# Side-chain changes in a nanobody against a Bacillota nucleotidyltransferase domain protein

The starting design was a nanobody (VHH) that could not be placed with confidence on its target, a nucleotidyltransferase domain protein from Bacillota. All structures and effects described here are computed predictions, untested by experiment.

Target sequence: MRKIISSRIDKAIKEFCELLKQQLGGKLLATRLFGSVARGTATPESDIDILVVVKNEDKLTREIVIEAAVDINLKYDVVISPIIMSAARYSGPLFQETFFYKSIQEEGIPL

Starting design: EVQLVESGGGLVQPGRSLTLSCAASGFSIDFRAAGWYRQAPGKQRELVAAISPDGTKYADSVKGRFTISRDNAKNSIYLQMNSLRPEDTALYYCAIGGIGVPYDDLEDKADYWGQGTQVTVSS

Backbone model:
Amino acid sequence: MRKIISSRIDKAIKEFCELLKQQLGGKLLATRLFGSVARGTATPESDIDILVVVKNEDKLTREIVIEAAVDINLKYDVVISPIIMSAARYSGPLFQETFFYKSIQEEGIPL
Amino acid sequence: EVQLVESGGGLVQPGRSLTLSCAASGFSIDFRAAGWYRQAPGKQRELVAAISPDGTKYADSVKGRFTISRDNAKNSIYLQMNSLRPEDTALYYCAIGGIGVPYDDLEDKADYWGQGTQVTVSS
């Protein structure tokens, strides 16, 4: 049971990241898993929380990431929940004081 | 496929030079701190040099002899090692940090480590 859940989630994550690399190229700077999947406490119904760090938070980039998530979610019957941030905002002092940033630092897994 | 591959190590005589390269594929080094670490047999791993958008840092034992650099277009970092000494003999590792990680936190918070390249300095 747990191995089957991990395999499906793992395949979904790998394909999602491959789609982003293919479609964003050099605009994609990092992808980082966080939340229950990163902590090892995920269930089959858990969201797959992925931080997507990009050069610029423009409309086209957001559309590419959201469409990739929708495609993978349909294919694998999972819920990838991407969070899209520019490197500048992610590294900025205001964001680095948030609980979200601290959670990413403590439990995030580079993809 | 994510890879971080060091190259350029080897056996050299004291006083000679080597250039180490660390090539990343599958992810961008842009906006990330990077560094070179080394570990000699029986010793703890130590920082040799680090580079970030904000500047560079060197171990005191290599200042003036070693230079770290990065080339974002080639997705690579380099370590130019001049005036090599027998005490520089070690396995040299490349490390790349997460976005926003300062180079002072690099060893604890690196996203990626290479497998290492051996540098041996002996007569």

Numbering runs sequentially along each chain and follows no antibody scheme. Each change was made on the best design so far, the baseline, and compared with it.

## G100→T

Changing G100 in the binder's CDR3 to threonine decreased predicted affinity. Neither version had a dependable pose, so contacts cannot explain the result. Threonine allows fewer backbone conformations than glycine, which may have disadvantaged the loop. The starting design remained the baseline.

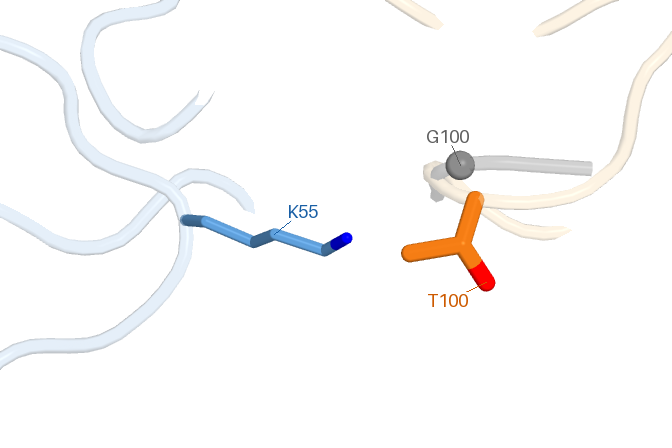
G100→T near target K55, with the old binder laid onto the new pose, the old residue in gray, the new one in orange and the target in blue. Here and below, any dashes link polar atoms that lie close in one sampled model; the text follows the consensus of the predictions, so the two can differ.

## R32→T

In CDR1, R32→T was predicted to impair binding and was dropped. It traded a long, positively charged side chain for a short, neutral one. The nanobody's placement was uncertain both before and after, so no particular lost contact could be blamed.

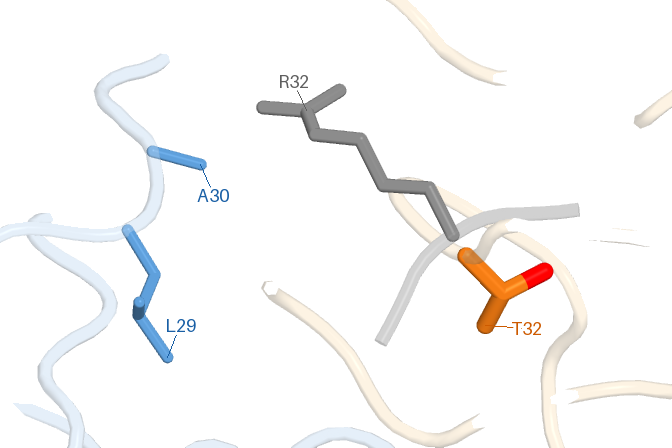
The binder's R32→T change beside target L29 and A30.

## V101→Y

With V101→Y in CDR3, predicted affinity decreased, so valine stayed. Tyrosine put a large ring and a hydroxyl where a small aliphatic group had been. That bulk may have been awkward to accommodate, though neither design gave a reliable pose against which to check.

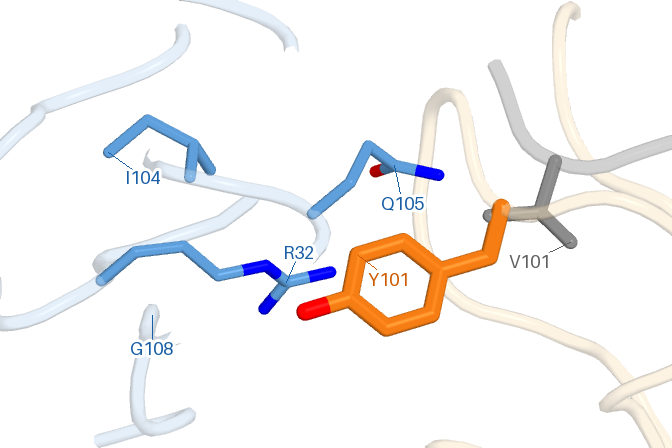
V101→Y on the binder, with target R32, I104, Q105 and G108.

## F31→W

The CDR1 change F31→W produced a large increase in predicted affinity and became the baseline. Whereas the phenylalanine design had no well-defined placement, this one settled on the target, with W31 lying against target L29, A87, A88 and S91.

The last three are small helical residues, which can leave room for a broad ring to approach. The larger indole probably covered this patch more fully than phenylalanine could.

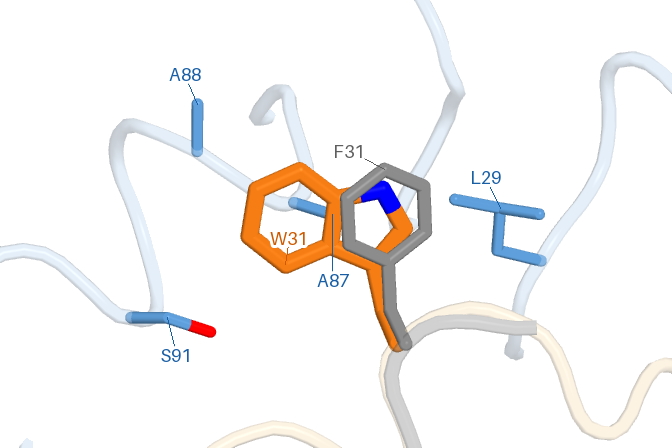
F31→W among target L29, A87, A88 and S91.

## G26→D

At the start of CDR1, G26→D was predicted to improve binding and was carried forward alongside W31. Binder G26 had made a backbone hydrogen bond to target K21, and D26 kept it, so the contacts do not explain the gain. A negative charge near that lysine may have helped, although no salt bridge was seen.

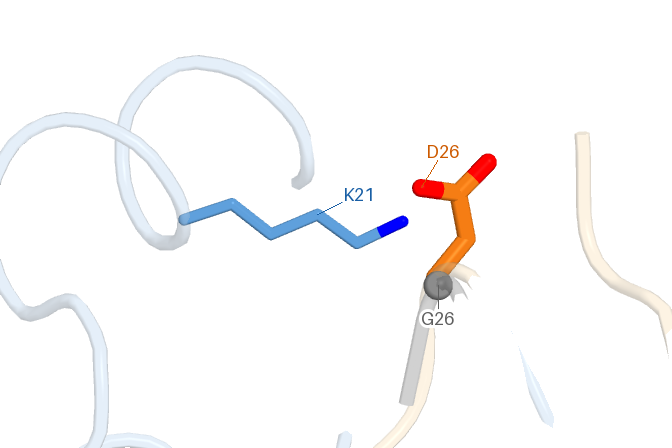
G26→D next to target K21.

## S28→M

S28→M, also in CDR1, was predicted to be highly damaging. Binder S28 had rested against target L29, and with methionine the nanobody could no longer be placed reliably. A close approach that suited serine may have left too little room for a longer side chain, even a hydrophobic one facing leucine. Serine was retained.

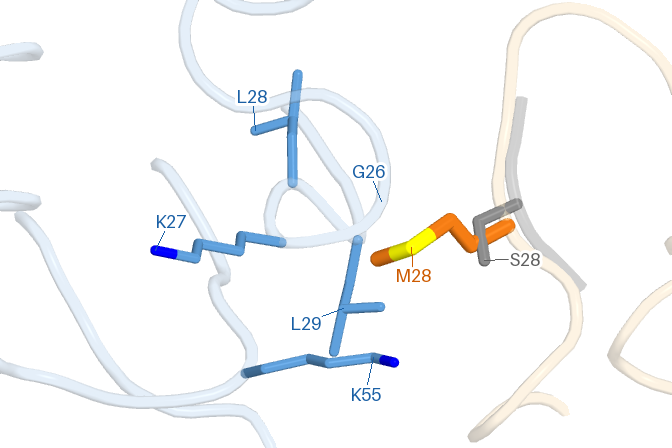
The S28→M variant laid onto the baseline pose, with target G26, K27, L28, L29 and K55.

## V101→L

The modelled interface improved with V101→L in CDR3, which joined D26 and W31 in the baseline. Like valine before it, leucine only grazed target Y101 and Q105. Elsewhere, binder W31 lost its contact with target L29, so the contacts offer no clear reason for the gain.

Perhaps a medium-sized, flexible aliphatic residue suited this edge of the interface better than valine or tyrosine, though tyrosine was tried on a different baseline.

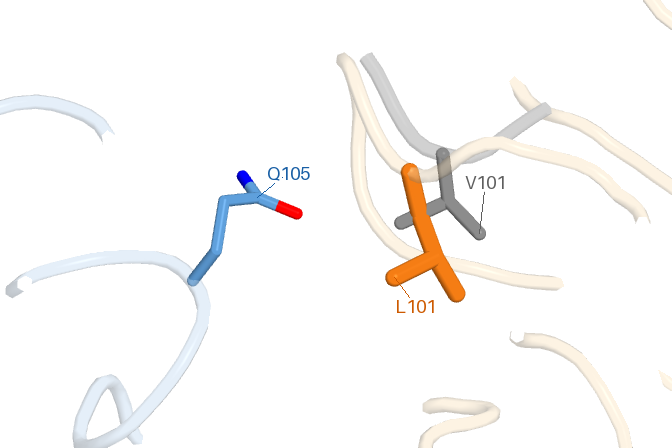
V101→L on the binder, alongside target Q105.

## G100→K

Predicted affinity fell sharply with G100→K in CDR3, and the change was discarded. In the baseline, binder G100 made a backbone hydrogen bond to target Y101, while the lysine design had no trustworthy pose. Such a bond brings the main chain close to the target, so an added side chain could have crowded the surface or altered the loop's turn.

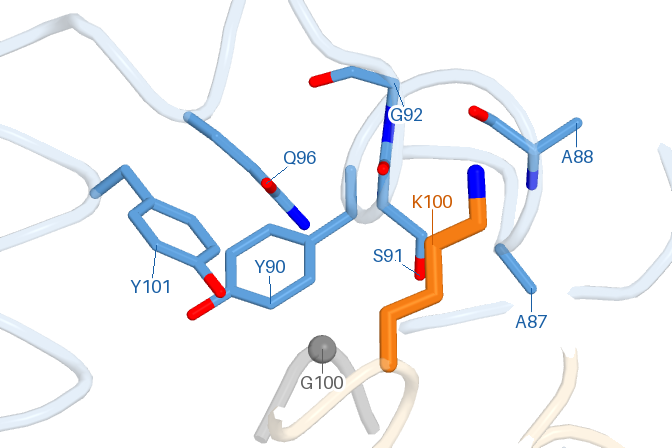
The G100→K variant laid onto the baseline pose, with target residues including Y90, S91, Q96 and Y101.

## R32→Y

Putting tyrosine in place of R32 in CDR1 was predicted to impair binding severely. The binder's arginine had hydrogen-bonded to the backbone of target L29, and without it the placement became uncertain. Arginine carries hydrogen-bond donors at the end of a long, flexible chain, a combination that presumably neither tyrosine nor the earlier threonine could reproduce. The baseline kept R32.

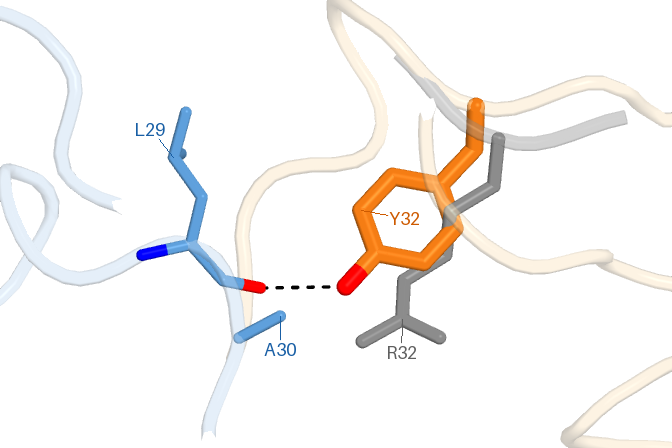
The binder's R32→Y change, shown with target L29 and A30.

## I99→Q

I99→Q in CDR3 caused a large decrease in predicted affinity and was not kept. Binder I99 had nestled against target L29, A30 and V53 while making a backbone hydrogen bond to target Q105. Glutamine left no convincing pose. Its amide was probably a poor match for these nonpolar side chains, since burying a polar group costs its interactions with water.

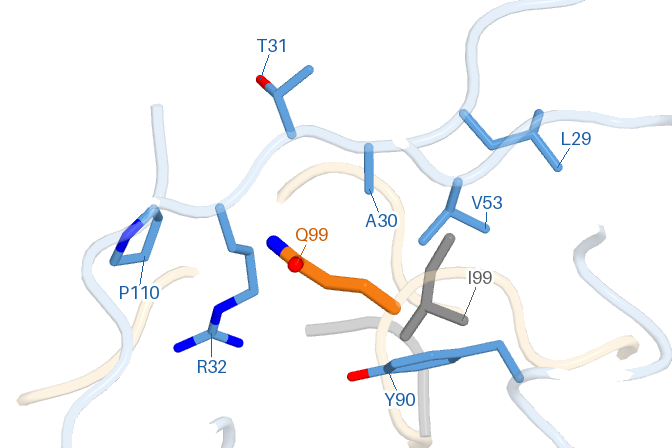
I99→Q with surrounding target residues, including L29, A30, V53 and Y90.

## G100→I

The modelled interface deteriorated greatly with G100→I in CDR3, so glycine stayed. The baseline's backbone hydrogen bond from this position to target Y101 gave way to an uncertain placement. Polar, charged and hydrophobic replacements had now all fared worse, suggesting that the position depended on glycine's small size or backbone freedom.

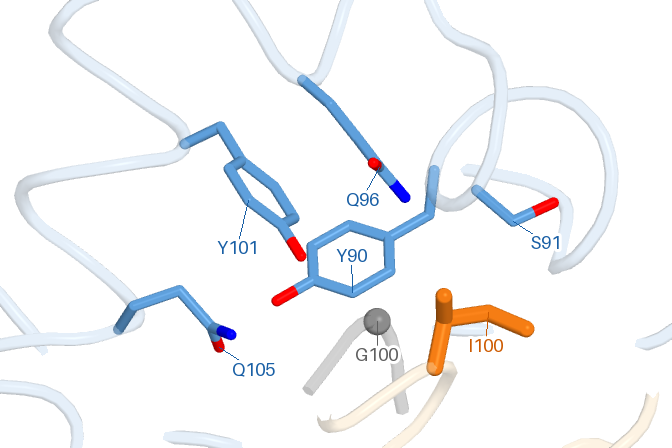
G100→I near target Y90, S91, Q96, Y101 and Q105.

## I99→P

Proline in place of I99 in CDR3 was predicted to be very damaging and was rejected. The nanobody still had a defined pose, in which P99 touched target A30 and V53. However, the packing against target L29 and the backbone hydrogen bond to target Q105 were gone.

Proline has less reach, lacks a backbone NH and constrains the loop, any of which could have contributed. Binder G100 gained a backbone hydrogen bond to target Q96, apparently too little to compensate.

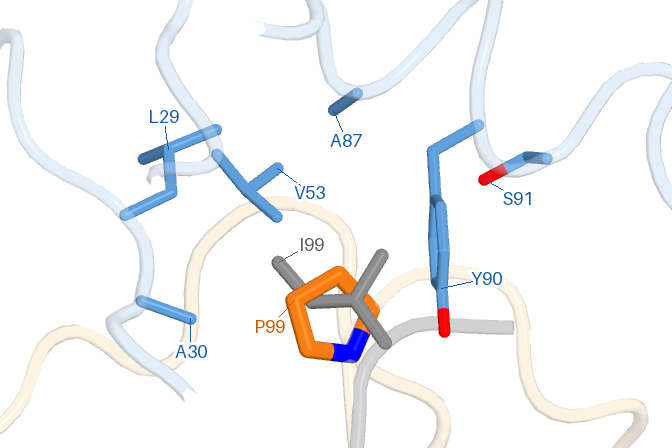
I99→P with target L29, A30, V53, A87, Y90 and S91.

## D111→L

Near the end of CDR3, D111→L lowered predicted affinity substantially. Binder D111 had formed a salt bridge with target R32 and sat against target P110, whereas the leucine design could not be positioned with confidence. Leucine branches much like aspartate but has no charge, which points to the ion pair as the likely loss. Aspartate remained.

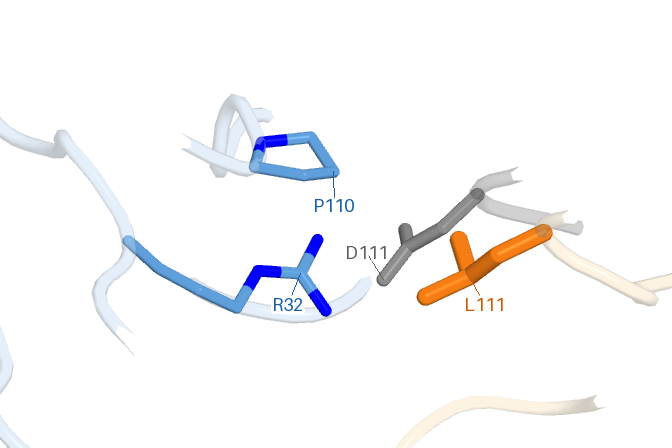
The binder's D111→L change beside target R32 and P110.

## I99→R

I99→R in CDR3 was predicted to weaken binding greatly and was set aside. Isoleucine's fit against target L29, A30 and V53, along with its backbone bond to target Q105, was replaced by no reliable arrangement at all. Arginine was probably too long for this nonpolar spot, and its charge costly to bury there.

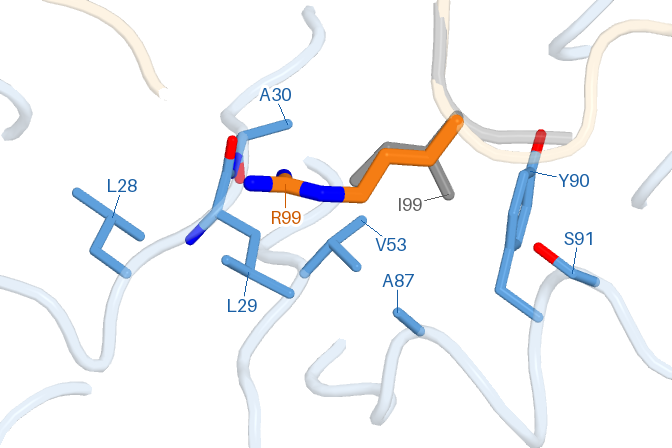
The I99→R variant laid onto the baseline pose, with target residues including L29, A30, V53 and Y90.

## I99→L

With I99→L in CDR3, predicted affinity decreased steeply, leaving the baseline unchanged. Leucine matches isoleucine in size and hydrophobicity, yet the well-defined pose over target L29, A30 and V53 was lost. Being nonpolar was therefore not enough. Isoleucine branches closer to the backbone, and that shape may have both fitted the patch and supported the loop conformation.

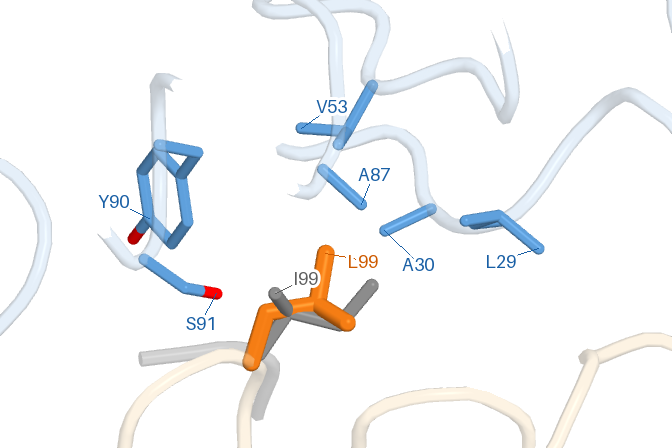
I99→L among target L29, A30, V53, A87, Y90 and S91.

## W31→L

The CDR1 change W31→L made the modelled interface deteriorate markedly, and tryptophan was kept. Binder W31 had covered target A87, A88 and S91, but leucine only brushed target L29 and A87. Binder I99 also lost contact with target V53. Together with the phenylalanine comparison, this suggests that the broad indole mattered, possibly helping to seat CDR3 as well.

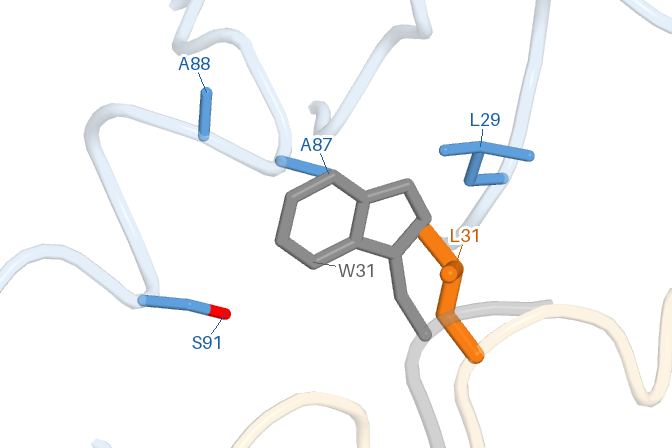
W31→L facing target L29, A87, A88 and S91.

## The final design: G26→D/F31→W/V101→L

The best design of the series carried G26→D/F31→W/V101→L. Its predicted affinity was far higher than that of the starting design, although confidence in the modelled interface was only moderate.

Final sequence: EVQLVESGGGLVQPGRSLTLSCAASDFSIDWRAAGWYRQAPGKQRELVAAISPDGTKYADSVKGRFTISRDNAKNSIYLQMNSLRPEDTALYYCAIGGIGLPYDDLEDKADYWGQGTQVTVSS

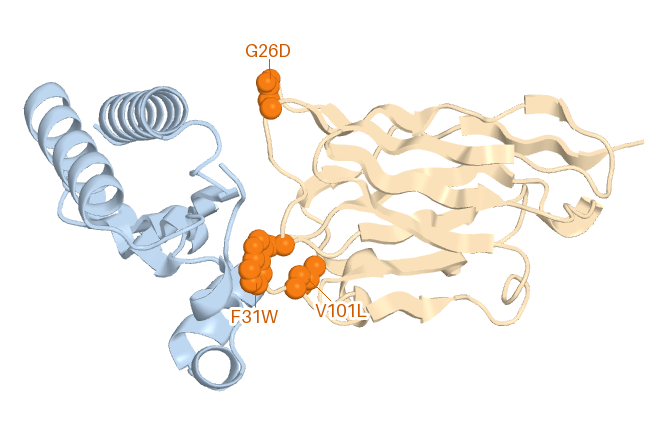
The whole final complex, with the target in pale blue, the binder in pale orange and the side chains that differ from the start as orange spheres.

## What this target wants from a binder

In CDR1, the predictions favored tryptophan at binder position 31, spread over the small helical residues A87, A88 and S91 of the target. Around it, they preferred a small serine at 28 against target L29, and arginine at 32 reaching that residue's backbone. Aspartate at binder position 26, near target K21, was also predicted to be advantageous.

In CDR3, they favored isoleucine specifically at 99, against target L29, A30 and V53, followed by glycine at 100. These residues also made backbone hydrogen bonds to target Q105 and Y101, respectively. Leucine was the preferred option tried at binder position 101, despite little direct contact. Complementary charges completed the interface, with binder D111 paired to target R32 and binder K109 to target E106, although K109 was never varied.

The predictions argued against shrinking binder W31, lengthening S28, adding a side chain at G100, replacing R32 or removing the charge of D111. At binder I99 they disfavored every substitute tried, even leucine, so shape appeared to matter there as well as hydrophobicity.